Researcher: The target is a DUF551 domain-containing protein from Peptoclostridium: MKTWEMIKAFSENPNLVFINKRLEEDEPSLRLKFMEGILVWTKDGKHPYDSEFTISKRVLNDEWIPEEE

The starting nanobody, numbered sequentially, is: QVQLVESGGGLVQAGGSLRLSCAASGFTFSEELMRWYRQAPGKEREWVAAIGGRSGITYYADSVKGRFTISRDNAKNTVYLQMNSLKPEDTAVYYCNVVLRPGGSSSEEYWGQGTQVTVSA

Computed backbone of the complex, before any changes:
């Protein structure tokens, strides 16, 4: 789904976890989820991996895959 | 050029306290999430704590929760780890870490040299 669809999905269910399709090949364990009310990148689901999620021009054109786990 | 320099390690008896510092340069420190890791002899490097840049939210591994406190001073570009009630199991090299994702690109991971913490029984 597109970035705007992912944001809508989070508004309906903030417990969702997403995979970024562009980043998946280089960072196969990278996930986007809420932690402590903030949207963060994580590799283990337990702590934030890098900077808190921000909207960039590149991210606006991304596709996202919901994780079914 | 990203640099991370840890200091404040040493030898301490069990039950004691130490405060680690990590001086950072080469990126916008106030915007970036900072992390502490540790590596004990014969073990894999494990995450200890993190502090958000913009949010200031703190995160802790279960093994250190209630004993360790992460904090930051954005005016000094420095992140701290206050370690209280130290146990021999806390003996490790402690590493400061930042991961940058400029413009939503692939991540760039940076590590300090580490500082040794030794907790004697």
């Amino acid at each position: 789904m597109k970035t705007w669809e992912m944001i809508k999905a989070f508004s309906e269910n903030p417990n969702l976890v997403f995979i970024n399709k562009r980043l998946e090949e280089d960072e196969p364990s990278l996930r986007l989820k809420f932690m402590e009310g903030i949207l963060v990148w994580t590799k283990d689901g337990k702590h934030p991996y890098d900077s808190e999620f921000t909207i960039s021009k590149r991210v606006l054109n991304d596709e996202w895959i919901p994780e079914e786990e | 050029q990203v640099q991370l320099v840890e200091s404040g390690g040493g030898l301490v008896q069990a039950g004691g306290s130490l405060r680690l510092s990590c001086a950072a340069s080469g990126f916008t420190f106030s915007e970036e999430l900072m992390r502490w890791y540790r590596q004990a002899p014969g073990k894999e490097r494990e995450w200890v704590a993190a502090i958000g840049g913009r949010s200031g939210i703190t995160y802790y591994a279960d093994s250190v929760k209630g004993r360790f406190t992460i904090s930051r001073d954005n005016a000094k570009n420095t992140v701290y780890l206050q370690m209280n009630s130290l146990k021999p199991e806390d003996t490790a090299v402690y590493y400061c870490n930042v991961v940058l994702r400029p413009g939503g690109s692939s991540s760039e991971e940076y590590w300090g040299q580490g500082t040794q913490v030794t907790v004697s029984a």

Modeller: All structures and binding outcomes here are computed predictions, not measurements.

Researcher: What does G52L in the binder's CDR2 do?

Modeller: The modelled interaction gets stronger. Glycine only grazes the target's Glu52, whereas leucine rests against Ile38, Val40, Pro48 and Glu52, probably covering a largely nonpolar patch. This becomes the best design so far.

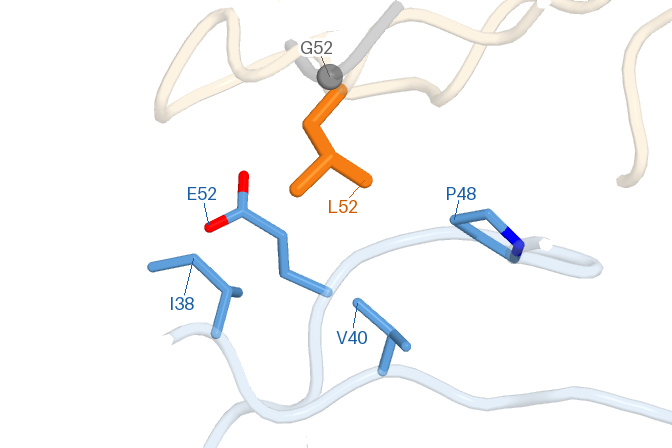
G52L near target Ile38, Val40, Pro48 and Glu52, with the old side chain gray, the new orange and target residues blue. Only one of the repeated predictions is pictured each time, with dashes for its possible hydrogen bonds; only those that persist from model to model count as bonds in the text.

Researcher: And adding Y59V in CDR2 with S105R in CDR3?

Modeller: That mutant ranks lower. Tyrosine contacts the target's Met35, Glu36 and Pro48 and hydrogen-bonds to the Met35 backbone; valine reaches only Pro48. Arg105 trades a hydrogen bond to target Arg58 for salt bridges with Glu25 and Asp26, apparently too little compensation.

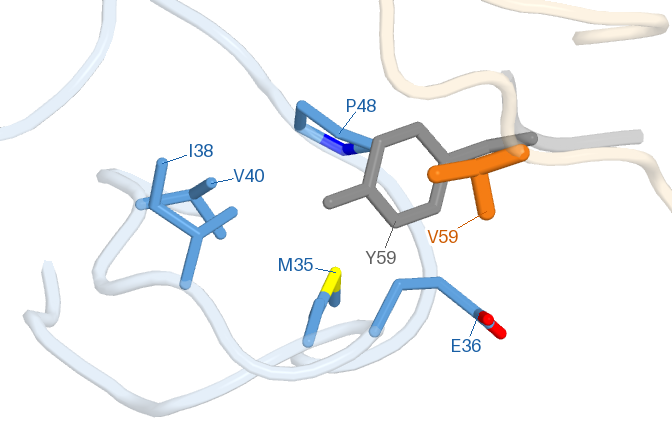
Y59V beside target Met35, Glu36 and Pro48.

Researcher: What about R101Q and E109D, both in CDR3?

Modeller: Binding is far less likely, by the model, with no reliable placement of the binder. Neutral glutamine cannot reproduce arginine's salt bridges to target Glu27 and Asp50, and the shorter aspartate may miss glutamate's hydrogen bond to target Tyr49.

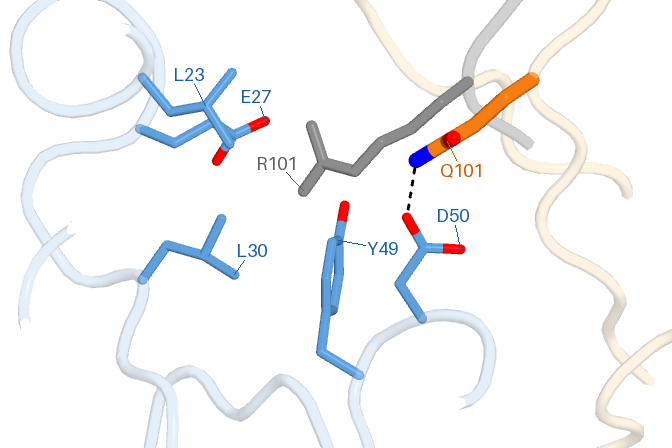
R101Q near target Glu27, Tyr49 and Asp50.

Researcher: Suppose we make R54Y in CDR2 and S107E?

Modeller: The calculation strongly disfavors it, and the pose is again uncertain. The binder's Arg54 bonds through its backbone to target Glu52, and Ser107 hydrogen-bonds to Glu27 and Tyr49. Removing a positive charge and adding a negative one may suit this acidic surface poorly.

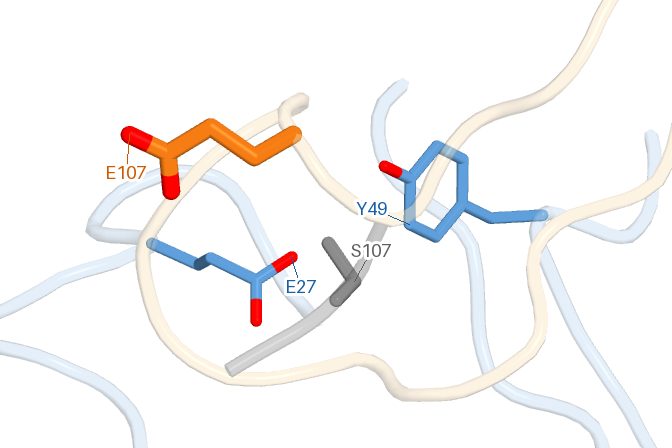
S107E, overlaid on the earlier design's pose, by target Glu27 and Tyr49.

Researcher: How about R35K in CDR1 with S106K in CDR3?

Modeller: This mutant ranks higher and is now the best design so far. Arg35 bonds to the target's Pro48 backbone and touches Tyr49; lysine bonds to the Tyr49 backbone instead. Lys106 lies against target Asp26, replacing serine's hydrogen bond, and its positive charge may help there.

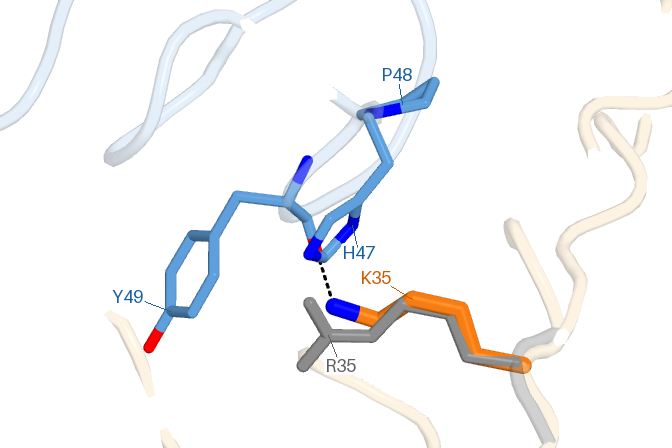
R35K beside target His47, Pro48 and Tyr49.

Researcher: What if two glycines change, with G53R and G103Y?

Modeller: The modelled interaction weakens. Arg53 gains a salt bridge to target Glu52, and Tyr103 keeps glycine's backbone bond to target Arg58. However, the binder's Ser55 loses its backbone bond to Glu52, and Leu33 leaves target Tyr49. The loops may need glycine's flexibility.

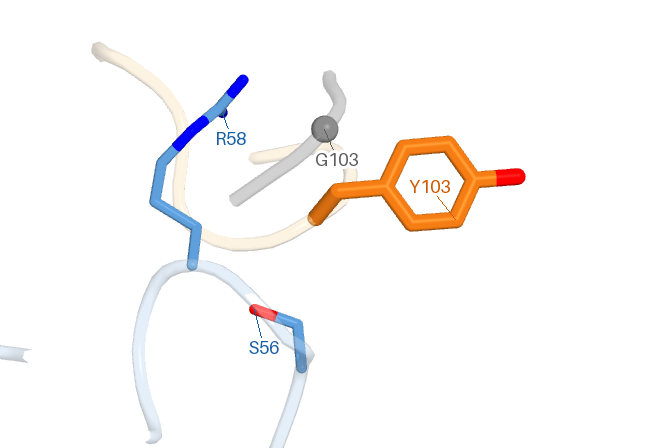
G103Y near target Ser56 and Arg58, with the old binder overlaid on the new pose.

Researcher: And restoring arginine with K35R, alongside P102R?

Modeller: By the model, it is less likely to bind. Arg35 touches target Tyr49 but lacks lysine's bond to its backbone. Neither residue at binder position 102 makes steady contact, though losing proline may loosen CDR3: Gly104 gives up its backbone bond to target Arg22.

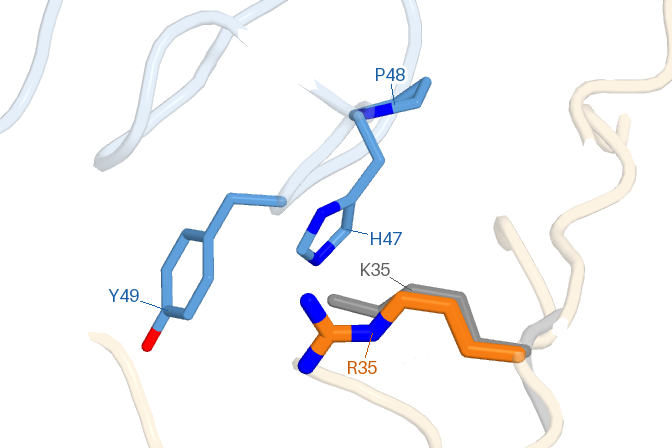
K35R next to target Pro48 and Tyr49.

Researcher: What happens when Y59V comes with E109Y?

Modeller: The mutant ranks far lower. Valine again loses the target's Met35 and Glu36. Tyr109 still leans on target Tyr49 but without glutamate's hydrogen bond, so two separate parts of the interface lose contacts.

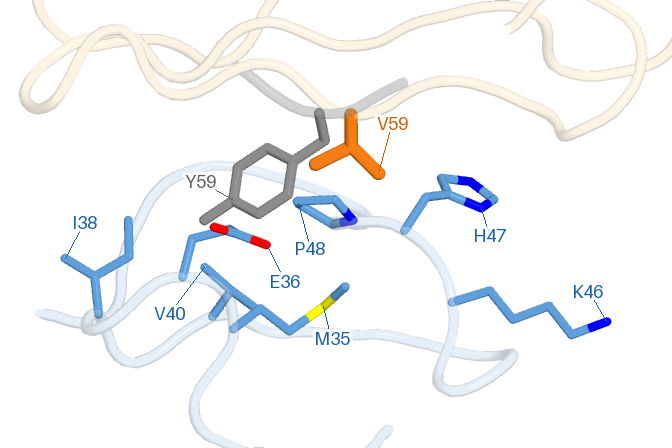
Y59V with target Met35, Glu36, Ile38 and Pro48.

Researcher: Take L33N in CDR1 with G53Q, R54S and Y59G.

Modeller: The modelled interaction is much weaker. Asn33 bonds to the target's Asp50 backbone, and Gln53 and Ser54 make side-chain bonds to Glu52. But leucine's packing against Pro48, Tyr49 and Asp50 disappears, as do all the tyrosine's contacts. The new polar bonds seemingly cannot replace that packing.

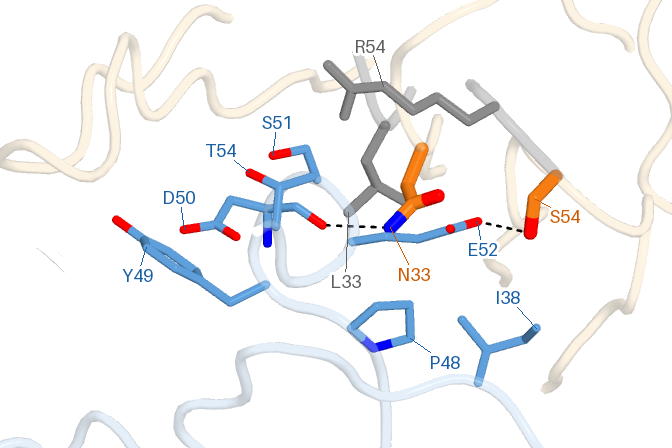
L33N and R54S near target Pro48, Tyr49, Asp50 and Glu52.

Researcher: How do L33K and G104S fare?

Modeller: They are heavily disfavored, and the calculation settles on no dependable arrangement. Lysine puts a charge where leucine nestles against target Pro48 and Tyr49. Serine might distort the backbone through which Gly104 bonds to target Arg22. Either could be responsible.

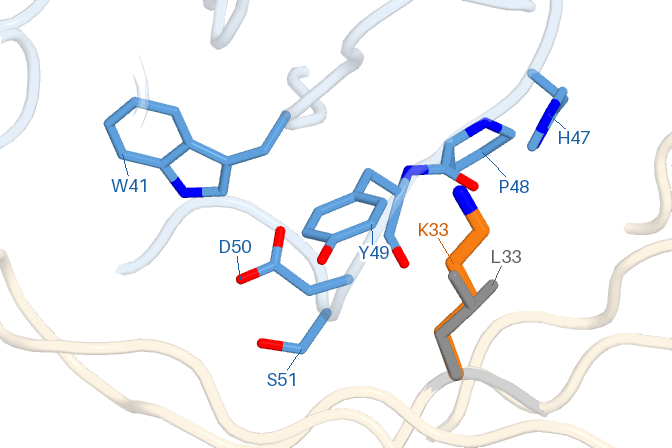
L33K, overlaid on the earlier design's pose, near target Pro48, Tyr49 and Asp50.

Researcher: And I57T in CDR2 with S107K?

Modeller: That pair ranks lower. Threonine touches target Glu36 instead of isoleucine's nonpolar partner, Ile38. Lys107 lies against target Glu27 but loses serine's hydrogen bonds to Glu27 and Tyr49, and approaches the like charge of target Lys43.

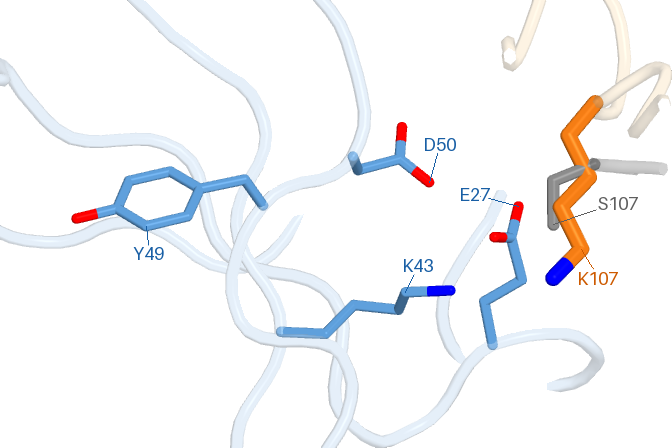
S107K among target Glu27, Lys43 and Tyr49.

Researcher: What does Y59A do alone?

Modeller: The modelled interaction gets weaker. Alanine merely brushes target Pro48 and loses Met35 and Glu36. This isolates the tyrosine side chain as useful, though it doesn't separate ring from hydroxyl.

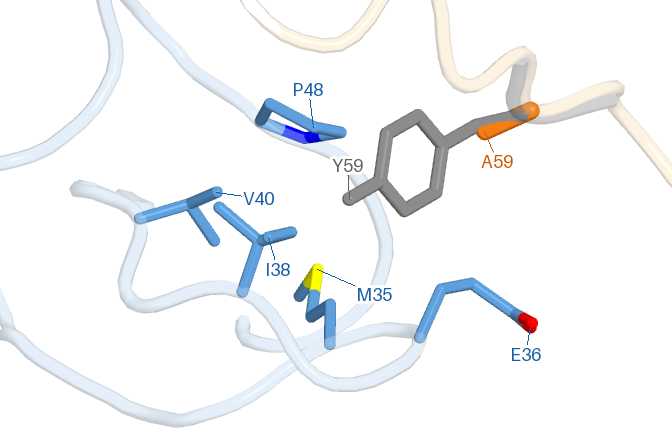
Y59A facing target Met35, Glu36 and Pro48.

Researcher: What about S107K with E109I?

Modeller: This mutant is much less likely to bind, by the model. Here Lys107 forms a salt bridge with target Glu27 and bonds to Tyr49, though serine's backbone bond is gone. Ile109 hardly reaches Tyr49 and cannot make glutamate's hydrogen bond, plausibly the larger loss.

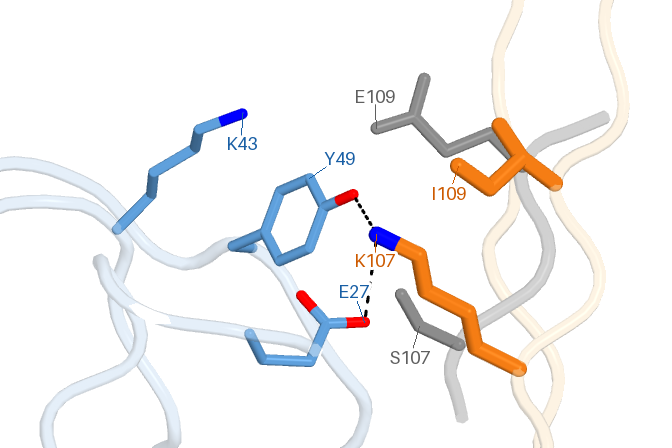
S107K and E109I near target Glu27, Lys43 and Tyr49.

Researcher: And Y59F together with S105N?

Modeller: The calculation favors it, making it the best design so far. Phenylalanine keeps the contacts with target Met35, Glu36 and Pro48 without the hydrogen bond, suggesting that the ring is what counts. Asn105 touches and bonds to target Arg22, where serine bonded to Arg58. Either mutation could supply the gain.

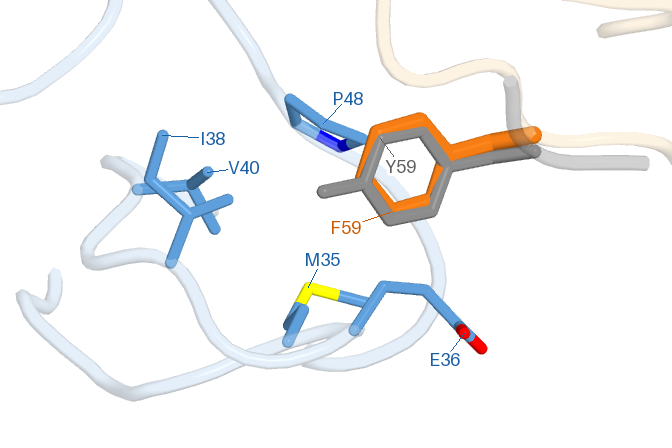
Y59F alongside target Met35, Glu36 and Pro48.

Researcher: From there, what do E32N, I57F, N105T and S107T do?

Modeller: The modelled interaction strengthens, and all four carry forward. Phe57 keeps isoleucine's contacts with target Glu36 and Ile38, and the binder's Phe59 now reaches Ile38 too. Thr105 swaps target Arg22 for contact with Leu23 and a bond to Asp26. Thr107 still bonds to Glu27 and now lies against it, though serine's bond to Tyr49 goes. Asn32 makes no steady contact, but removes a negative charge near an acidic surface. The binder's Arg101 trades its Glu27 salt bridge for contact with Trp41. No single mutation can take the credit.

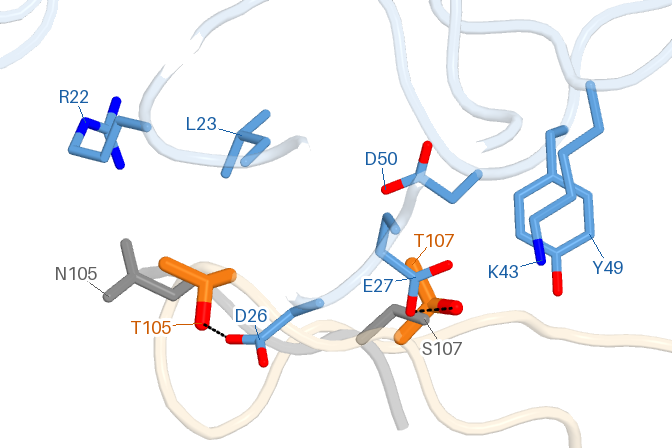
S107T and N105T near target Arg22, Leu23, Asp26, Glu27 and Tyr49.

Researcher: How about K35N with F59L?

Modeller: It ranks much lower. The short asparagine scarcely reaches target Pro48 and Tyr49, losing lysine's bond to the Tyr49 backbone. Leucine keeps Met35, Glu36 and Pro48 but misses Ile38, perhaps covering the patch less fully than a ring.

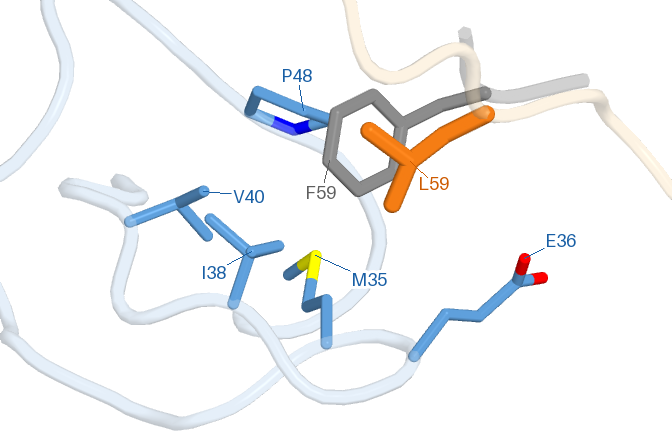
F59L near target Met35, Glu36, Ile38 and Pro48.

Researcher: Which design is best overall?

Modeller: The one carrying E32N, R35K, G52L, I57F, Y59F, S105T, S106K and S107T. It ranks far above the start, with a confidently predicted interface: QVQLVESGGGLVQAGGSLRLSCAASGFTFSENLMKWYRQAPGKEREWVAAILGRSGFTFYADSVKGRFTISRDNAKNTVYLQMNSLKPEDTAVYYCNVVLRPGGTKTEEYWGQGTQVTVSA

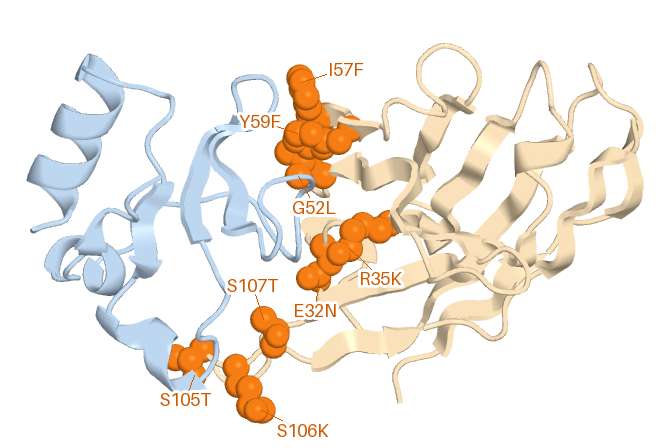
The final complex, target pale blue and binder pale orange, with side chains differing from the start as orange spheres.

Researcher: So what does this target want from a binder?

Modeller: The predictions favor nonpolar coverage around the target's Met35, Ile38 and Pro48: an aromatic ring at binder position 59, leucine at 33 and 52, and isoleucine or phenylalanine at 57. Around target Tyr49 and Asp50, they favor side chains long enough for polar bonds, namely Lys35, Arg101 and Glu109. Target Asp26 and Glu27 suit small hydrogen-bonding residues at binder positions 105 and 107, with Lys106 alongside.

They disfavor shrinking the binder's ring at 59, making 33 polar, charging 107, or replacing Arg101, Glu109 or the loop glycines at 53, 103 and 104. Only G52L and Y59A appear alone, so the other preferences are inferred from combinations. Although the target surface is acidic, every mutant that introduces a new salt bridge at a mutated position ranks lower, so charge pairing is unlikely to repay lost packing or hydrogen bonds.